# Engineering a nanobody against a MarR family regulator

The target was a MarR family DNA-binding transcriptional regulator from Clostridium.

Target sequence: MREIEQNYGESLYGIFHQVIKLNFHRAHQLLEKIGLHPGQAHLLGVIGHEEGISQNQLAKVLNIKPATVTGMIKKLEKAGFIKRKVDEADQRVMRVYTTEIGKELSLELKSYYNGIKKECFKNFTEDELVIFRRLLMQMKSNLEEITNKNLDNCND

Starting nanobody, numbered sequentially and not by an antibody scheme: EVQLVESGGGLVQPGRSLTLSCAASGFTSGFNVMGWYRQAPGKQRELVAAISDDDSKYADSVKGRFTISRDNAKNSIYLQMNSLRPEDTALYYCARLVLRTLDNPKKYWGQGTQVTVSS

This is the structural model for those sequences.
């Protein structure tokens, strides 16, 4: 039992999984000081990057169920970090925006992620960071091709 | 006792510079974002700039002209305002958001310092 877990933890793909889990755990430790779950922090980050994103598009970007997004939005809205507005042209579309204190929360969250980044890349050389970035981008591209995510790239 | 005390406001000519200061006291460690807000007559209060431990954010109207900075030893933040315009005329407030839980955010405000940009 423990030997199987140790062998998985030593494989390249097993190590990648462990890094993802540890990063999430570290983010959770920092966010618990303010009662925020990492998923909610990610949601706020996406809204801050694209103010006025529709609630449906937000669920797609995060790849989670619409009901889950609605629950997260309601919590953040009740706390005053985001606000929702019905689209003027289509009343079935709900758009989401950060408030001013939501922008302040986003700034604190960036500080938390910068701290995690410094912790994660401690003792890396510049050459190692360059190589690591290239390798991660290749993995990202391979996974994007598999998912066939084809957002209209003319939107960029 | 929690306090935010602003200083450095005044009357200046367009194109000139001014530095605002805010000293914070009575706050414990934790959520550390502080910010500058402004309210012009007849308008809503708006965020001008905010600063965390190692990052900052600016309103679009002040990017490239204003710089927020922090001195943790003095528990103070500053707003360097360059290339001032008449539309920057407002009462400027220092503010600090305090979170213990997501459900109970509380924002503390200073009394404000007036900045008037006029010929």
């Amino acid at each position: 039992m423990r030997e199987i877990e140790q062998n998985y933890g030593e494989s390249l793909y097993g190590i990648f999984h462990q890094v993802i889990k540890l990063n999430f755990h570290r983010a959770h430790q920092l966010l618990e000081k303010i009662g925020l779950h990492p998923g909610q922090a990610h949601l706020l980050g996406v809204i801050g990057h694209e103010e006025g994103i529709s609630q449906n598009q937000l669920a797609k970007v995060l790849n989670i169920k619409p009901a889950t997004v609605t629950g997260m939005i309601k919590k953040l809205e009740k706390a005053g970090f985001i606000k929702r507005k019905v689209d003027e042209a289509d009343q079935r579309v709900m758009r989401v925006y950060t408030t001013e204190i939501g922008k302040e929360l986003s700034l604190e969250l960036k500080s938390y992620y910068n701290g995690i980044k410094k912790e994660c890349f401690k003792n890396f050389t510049e050459d190692e960071l360059v190589i690591f970035r290239r390798l991660l981008m290749q993995m990202k591209s391979n996974l994007e091709e598999i998912t066939n995510k084809n957002l209209d790239n003319c939107n960029d | 006792e929690v306090q935010l005390v602003e200083s450095g406001g005044g009357l200046v000519q367009p194109g000139r510079s001014l530095t605002l200061s805010c000293a914070a006291s009575g706050f414990t460690s934790g959520f550390n974002v502080m910010g500058w807000y402004r309210q012009a007559p007849g308008k809503q209060r708006e965020l001008v700039a905010a600063i965390s431990d190692d990052d900052s954010k600016y309103a679009d109207s002040v990017k490239g002209r204003f710089t927020i900075s922090r001195d943790n030893a003095k528990n103070s933040i500053y707003l360097q305002m360059n290339s001032l315009r008449p539309e920057d005329t407002a009462l400027y407030y220092c503010a600090r958001l305090v979170l213990r839980t997501l459900d109970n955010p509380k924002k503390y405000w200073g009394q404000g310092t007036q900045v008037t940009v006029s010929s």

All structures and effects on binding described here came from computational predictions of the interface, and none was measured.

## The CDR3 edge and CDR2

In trial 1, N104D+K107R made for a worse predicted binder than the starting design, the first baseline. In CDR3, binder N104 had no steady partner, whereas binder K107 formed a salt bridge with target E104. Arginine kept the positive charge, yet the variant could not be placed reliably on the target, leaving the cause unresolved.

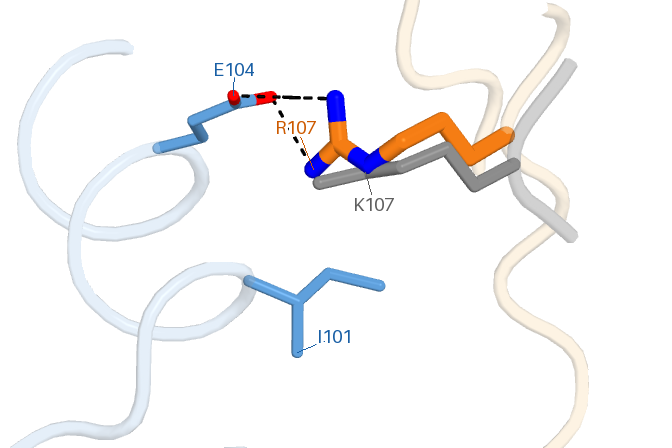
K107R is shown with target I101 and E104, with the old side chain in gray, the new one in orange and target residues in blue. Each close-up shows one of several predicted models, with close polar atoms joined by dashes; a bond that most other predictions lack is treated as absent in the text.

Following S52K+P105A in trial 2, predicted affinity decreased relative to the baseline. Binder S52 in CDR2 had rested against target L107, and binder P105 in CDR3 against target F81. No dependable complex emerged. Lysine may have crowded the first site, or alanine may have offered the aromatic ring less surface than proline.

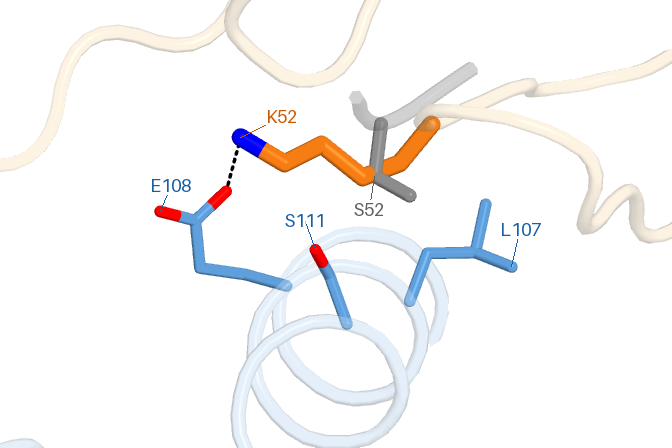
S52K is shown with target L107, E108 and S111.

Trial 3, I51W+S52M, was judged a loss for predicted binding. Both CDR2 residues had lain beside target L107, although binder I51 only grazed it. Hydrophobic side chains often suit a leucine neighbor, but these larger ones left the binding mode uncertain, perhaps for lack of room.

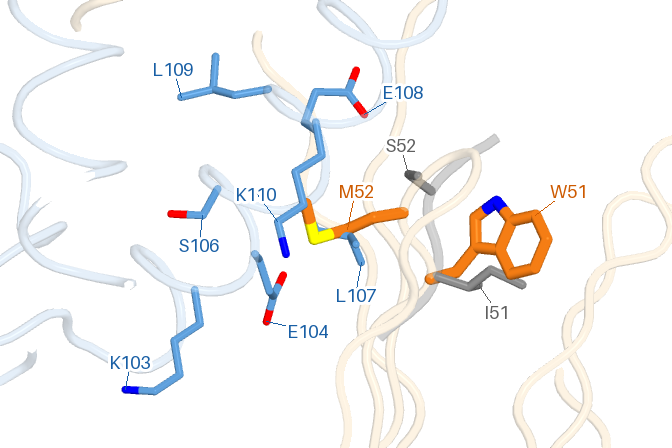
I51W+S52M is overlaid on the earlier design's pose near target E104, L107 and E108.

With S52G+S56R in trial 4, modeled binding came out weaker than for the baseline. Glycine removed the side chain that met target L107, while arginine added bulk and charge where binder S56 had only brushed that leucine. Without a trustworthy pose, neither mutation could be singled out. The starting design remained the baseline.

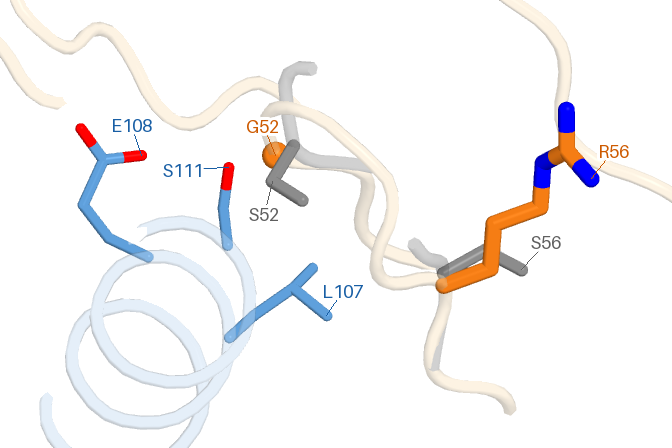
S52G+S56R is overlaid on the earlier design's pose near target L107, E108 and S111.

## Around target E104, E108 and S111

When V33T was modeled in trial 5, the complex was stabilized. Binder V33 in CDR1 had packed against target E104 and E108. Threonine is about the same size but carries a hydroxyl, a suitable partner for a carboxylate. It kept the contact with target E104 and made hydrogen bonds to target E108, one involving the backbone. Binder D53 also gained a hydrogen bond to target S111. Better polar pairing probably explained the gain, and V33T entered the baseline.

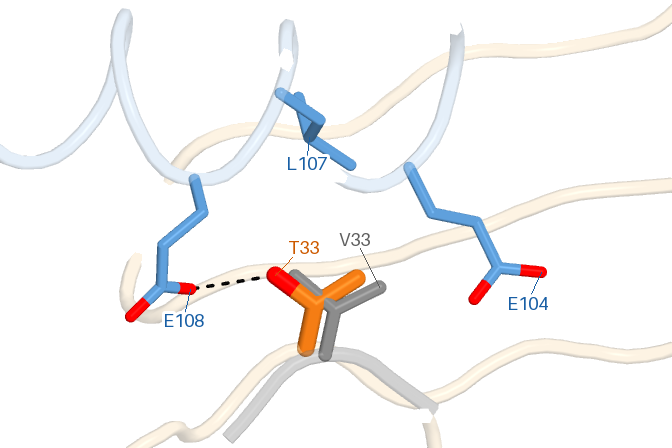
V33T is shown with target E104, L107 and E108.

In trial 6, D53Y+K107Q made for a far better predicted binder. In CDR2, binder Y53 packed against target S111, replacing the aspartate's hydrogen bond. In CDR3, binder Q107 made a hydrogen bond to target E104 in place of the salt bridge. Elsewhere, binder S52 gained a hydrogen bond to target S111, binder L97 met target F81, and the backbones of binder R100 and target G35 formed a hydrogen bond, while binder D55 lost its packing against target K110. Removing a negative charge near a glutamate-rich helix may have helped, but the two contributions were not separated. Both mutations were carried forward.

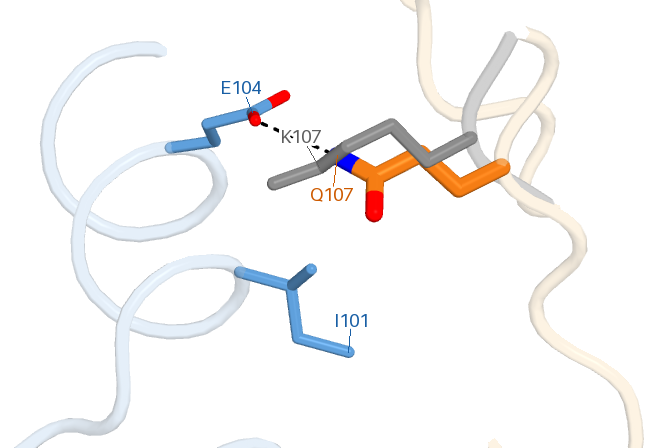
K107Q is shown with target I101 and E104.

## The hydrophobic patch and the adjoining helix

Following S56Y+L99Y in trial 7, predicted affinity fell sharply from the baseline. Binder S56 had only skimmed target L107, but binder L99 in CDR3 had sat against a hydrophobic patch of target I34, F81 and L105. The variant had no reliable pose. Tyrosine's ring and hydroxyl may have suited that patch poorly, although the CDR2 mutation could also have been responsible.

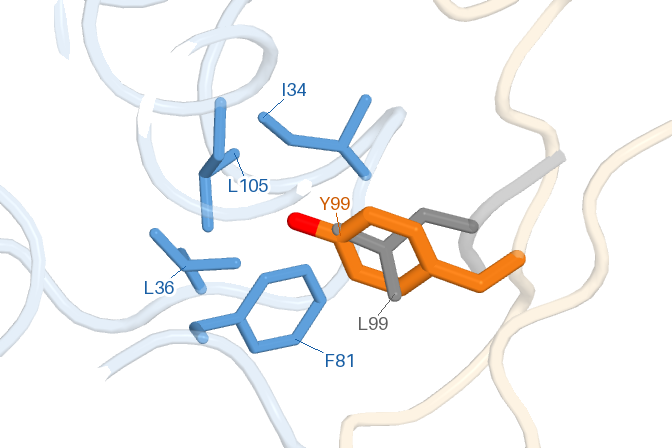
L99Y is overlaid on the earlier design's pose near target I34, L36, F81 and L105.

Trial 8, T33R, amounted to a large loss for predicted binding. Binder T33 had packed against target E104 and hydrogen-bonded to target E108. Although arginine complemented those glutamates in charge, no convincing complex formed in the model. The site apparently required a short side chain more than a positive one.

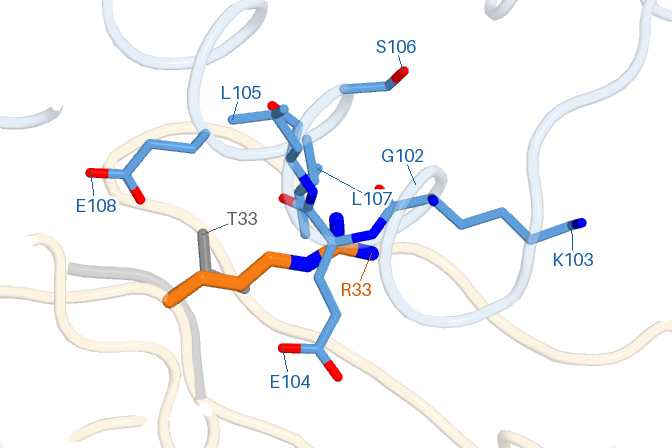
T33R is overlaid on the earlier design's pose near target E104, L107 and E108.

With S52Y+K57Q in trial 9, computed binding came out much weaker than for the baseline. Binder S52 had touched target L107 and hydrogen-bonded to target E108 and S111, while binder K57, also in CDR2, had lain along target K103 and L107. The new contacts could not be established, but tyrosine was probably too long to put its hydroxyl where serine's had been.

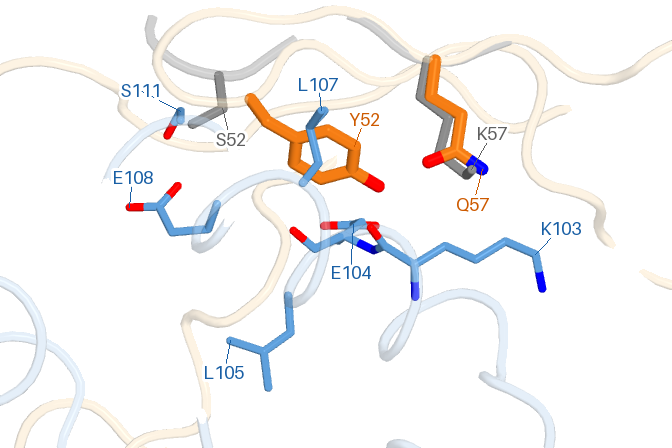
S52Y+K57Q is overlaid on the earlier design's pose near target K103, L107, E108 and S111.

## CDR1 and target E108

When F31I+N32P was modeled in trial 10, the complex was strongly destabilized. The ring of binder F31 had spanned target I34, L105 and E108, and binder N32 had made a backbone hydrogen bond to target E108. Isoleucine may have covered less surface, or proline may have distorted the loop; the pose was too uncertain to tell.

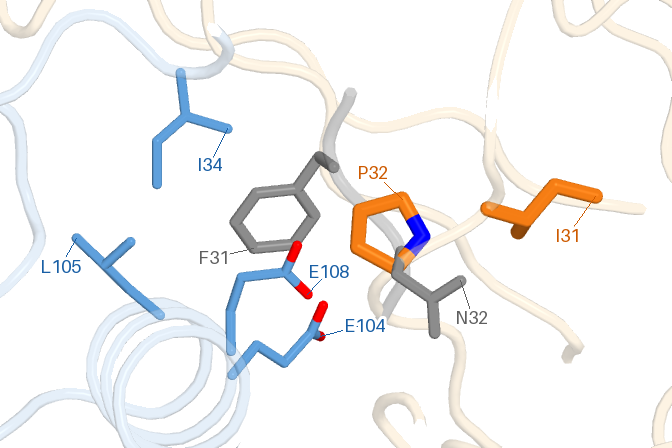
F31I+N32P is overlaid on the earlier design's pose near target I34, L105 and E108.

In trial 11, G30A+T33V made for a far worse predicted binder. Binder A30, like the glycine before it, hardly reached the target. Binder V33 packed against target E104 and L107 but lacked threonine's hydrogen bonds to target E108. Binder S52 also lost its bonds to target E108 and S111, and binder Y53 its packing against that serine. New contacts, including a salt bridge from binder D55 to target K110, did not compensate. This suggested that threonine supported a polar network extending into CDR2.

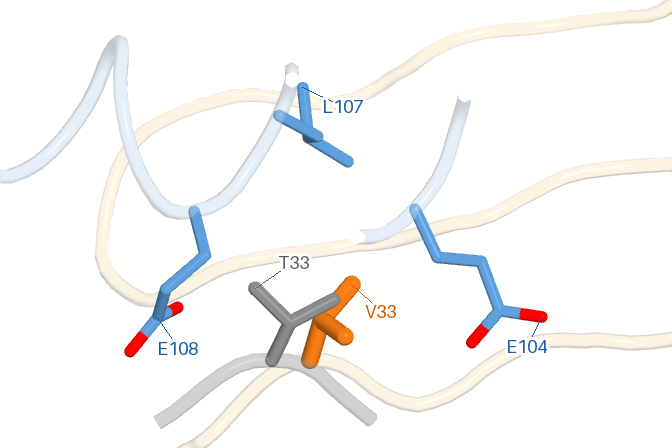
T33V is shown with target E104, L107 and E108.

Following N32K in trial 12, predicted affinity decreased. Lysine retained the backbone hydrogen bond to target E108 but added no salt bridge. Binder D55 regained contact with target K110, whereas binder L97 lost target F81 and binder R100 lost its backbone bond to target G35. The cost seemed indirect, perhaps a shift in how CDR3 was seated.

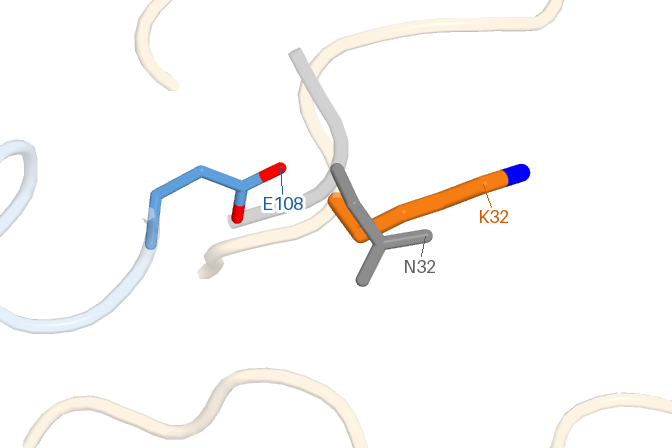
N32K is shown with target E108.

Trial 13, N32W+D54Y, was a heavy loss for computed binding. Tryptophan added bulk at the backbone bond to target E108, and tyrosine removed the charge through which binder D54 in CDR2 had paired with target K118. Either could have hurt, and no credible pose was available to distinguish them.

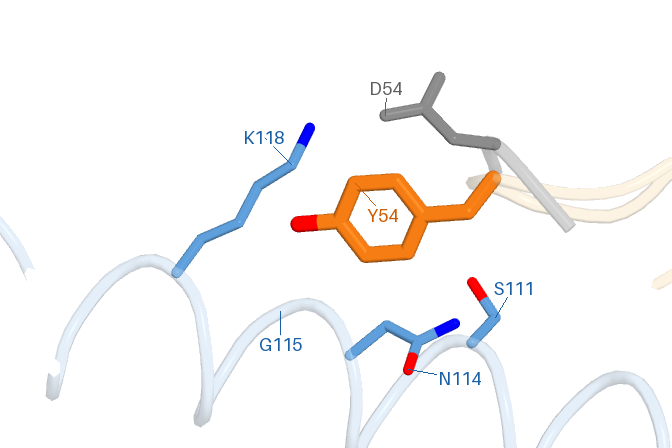
D54Y is shown with target S111, N114, G115 and K118.

With T33V+Q107K in trial 14, predicted binding came out far weaker than for the baseline. These reversions replaced the residues hydrogen-bonded to target E108 and E104, respectively, and the binder's placement became uncertain. Only D53Y still distinguished this variant from the start, so that mutation alone could not sustain the accumulated gain.

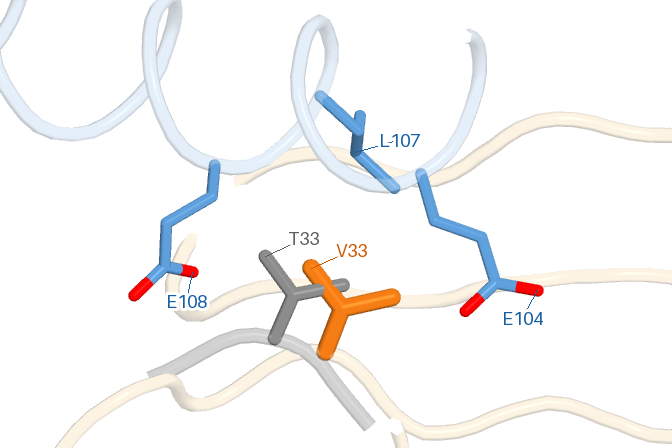
T33V is shown beside target E104, L107 and E108.

## The loops around target L107 and I34

When A50W was modeled in trial 15, the complex was greatly destabilized. Binder A50 in CDR2 had made only glancing contact with target L107. Tryptophan yielded no well-defined pose, suggesting that this light contact had not signaled room for a large ring.

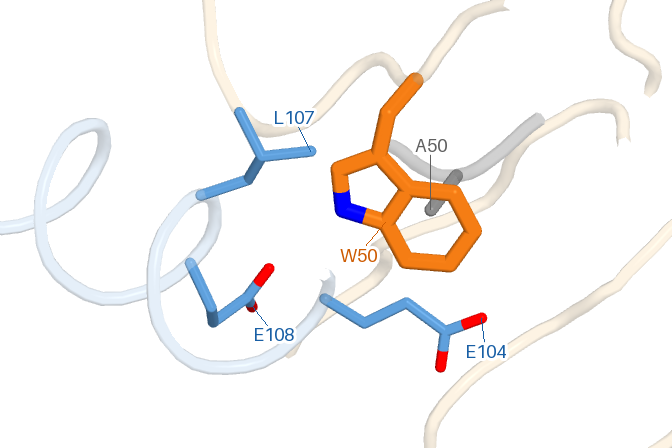
A50W is shown with target E104, L107 and E108.

In trial 16, G30P+K57Y made for a better predicted binder. Binder G30 in CDR1 had scarcely met target E108 and Y112, whereas proline packed against target K33. Binder Y57 kept the lysine's partners, target K103 and L107. Proline may have stiffened the loop, and tyrosine may have supplied a broader surface without a positive charge beside the target lysine. Their shares of the gain were unknown, and both joined the baseline.

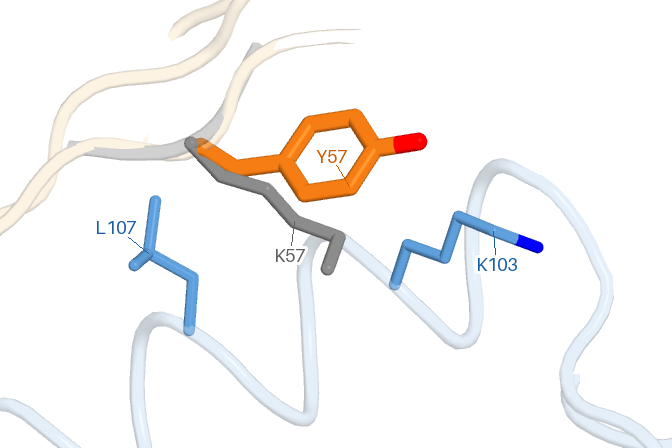
K57Y is shown with target K103 and L107.

Following T33V+Y53D in trial 17, predicted affinity decreased relative to the new baseline. Binder V33 packed against target E104, L107 and E108 without threonine's hydrogen bonds, and binder D53 only grazed target S111, where tyrosine had packed. Binder S52 again lost its bonds to target E108 and S111. That loss had also accompanied T33V in trial 11, strengthening the case for a shared polar network.

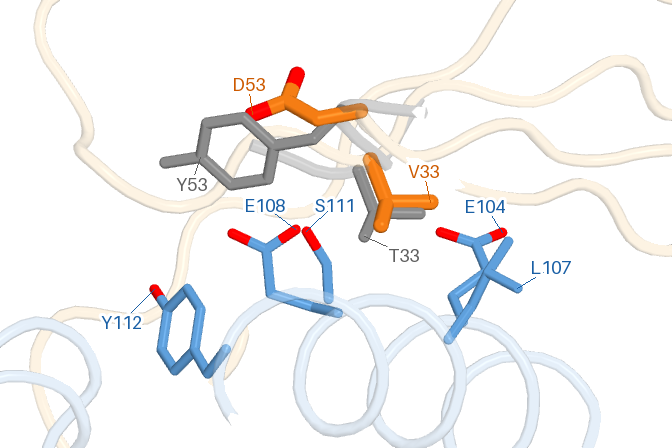
T33V+Y53D is shown with target E104, L107, E108 and S111.

Trial 18, N32F+L99F, was judged a large loss for predicted binding. Binder F32 kept the backbone bond to target E108. Binder F99 still met target I34 and F81 but, unlike leucine, missed target L105. The bond from binder R100 to target G35 disappeared, as did the packing of binder Y57 against target L107. A flat ring may have fitted the patch less well than a branched chain, though replacing binder N32 had already proved costly alone. Neither mutation was kept.

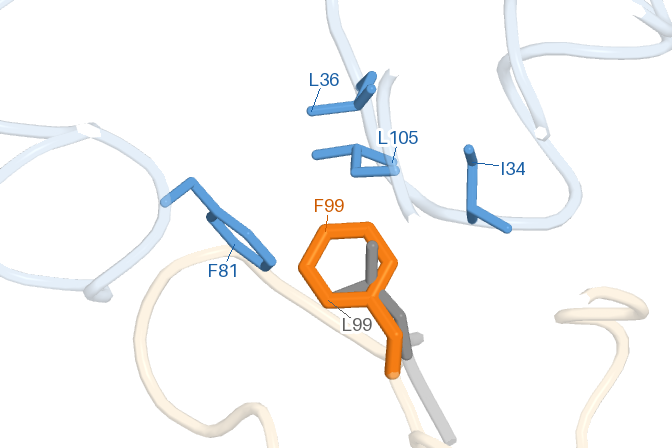
L99F is shown with target I34, L36, F81 and L105.

## The whole interface

The best design was that of trial 16, carrying G30P+V33T+D53Y+K57Y+K107Q. It was predicted to bind far better than the start, with a confidently modeled interface.

Final sequence: EVQLVESGGGLVQPGRSLTLSCAASGFTSPFNTMGWYRQAPGKQRELVAAISYDDSYYADSVKGRFTISRDNAKNSIYLQMNSLRPEDTALYYCARLVLRTLDNPKQYWGQGTQVTVSS

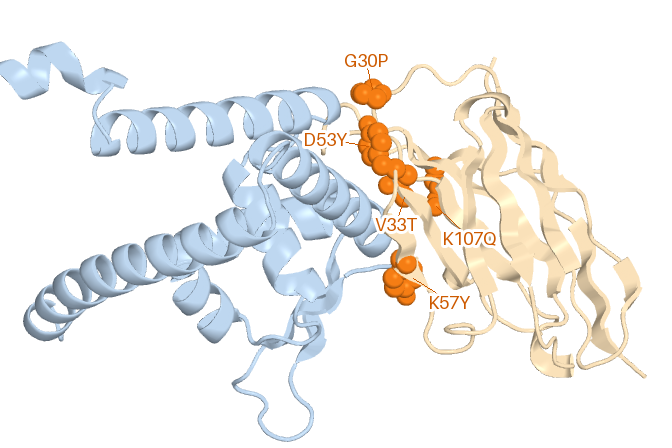
The final complex is shown with the target in pale blue, the binder in pale orange and the side chains that differ from the start as orange spheres.

Along the target helix bearing E104, E108 and S111, the predictions favored short hydroxyl side chains at binder positions 33 and 52, with the clearest evidence for threonine at 33. They also favored asparagine at binder position 32, tyrosine at 53 together with glutamine at 107, and proline at 30 together with tyrosine at 57. Binder D54 supplied a negative charge opposite target K118, and the binder's framework residues Y37 and L47, never varied, lay against target E100.

On the target's hydrophobic surface of I34, L36, F81 and L105, the favored design retained nonpolar binder residues F31, L97, L99, L102 and P105, alongside the backbone bond from binder R100 to target G35.

In the binder, the predictions argued against valine or arginine at 33, lysine at 32 and tryptophan at 50. Replacing S52 or putting an aromatic ring at 99 was also disfavored, although that evidence came only from paired mutations.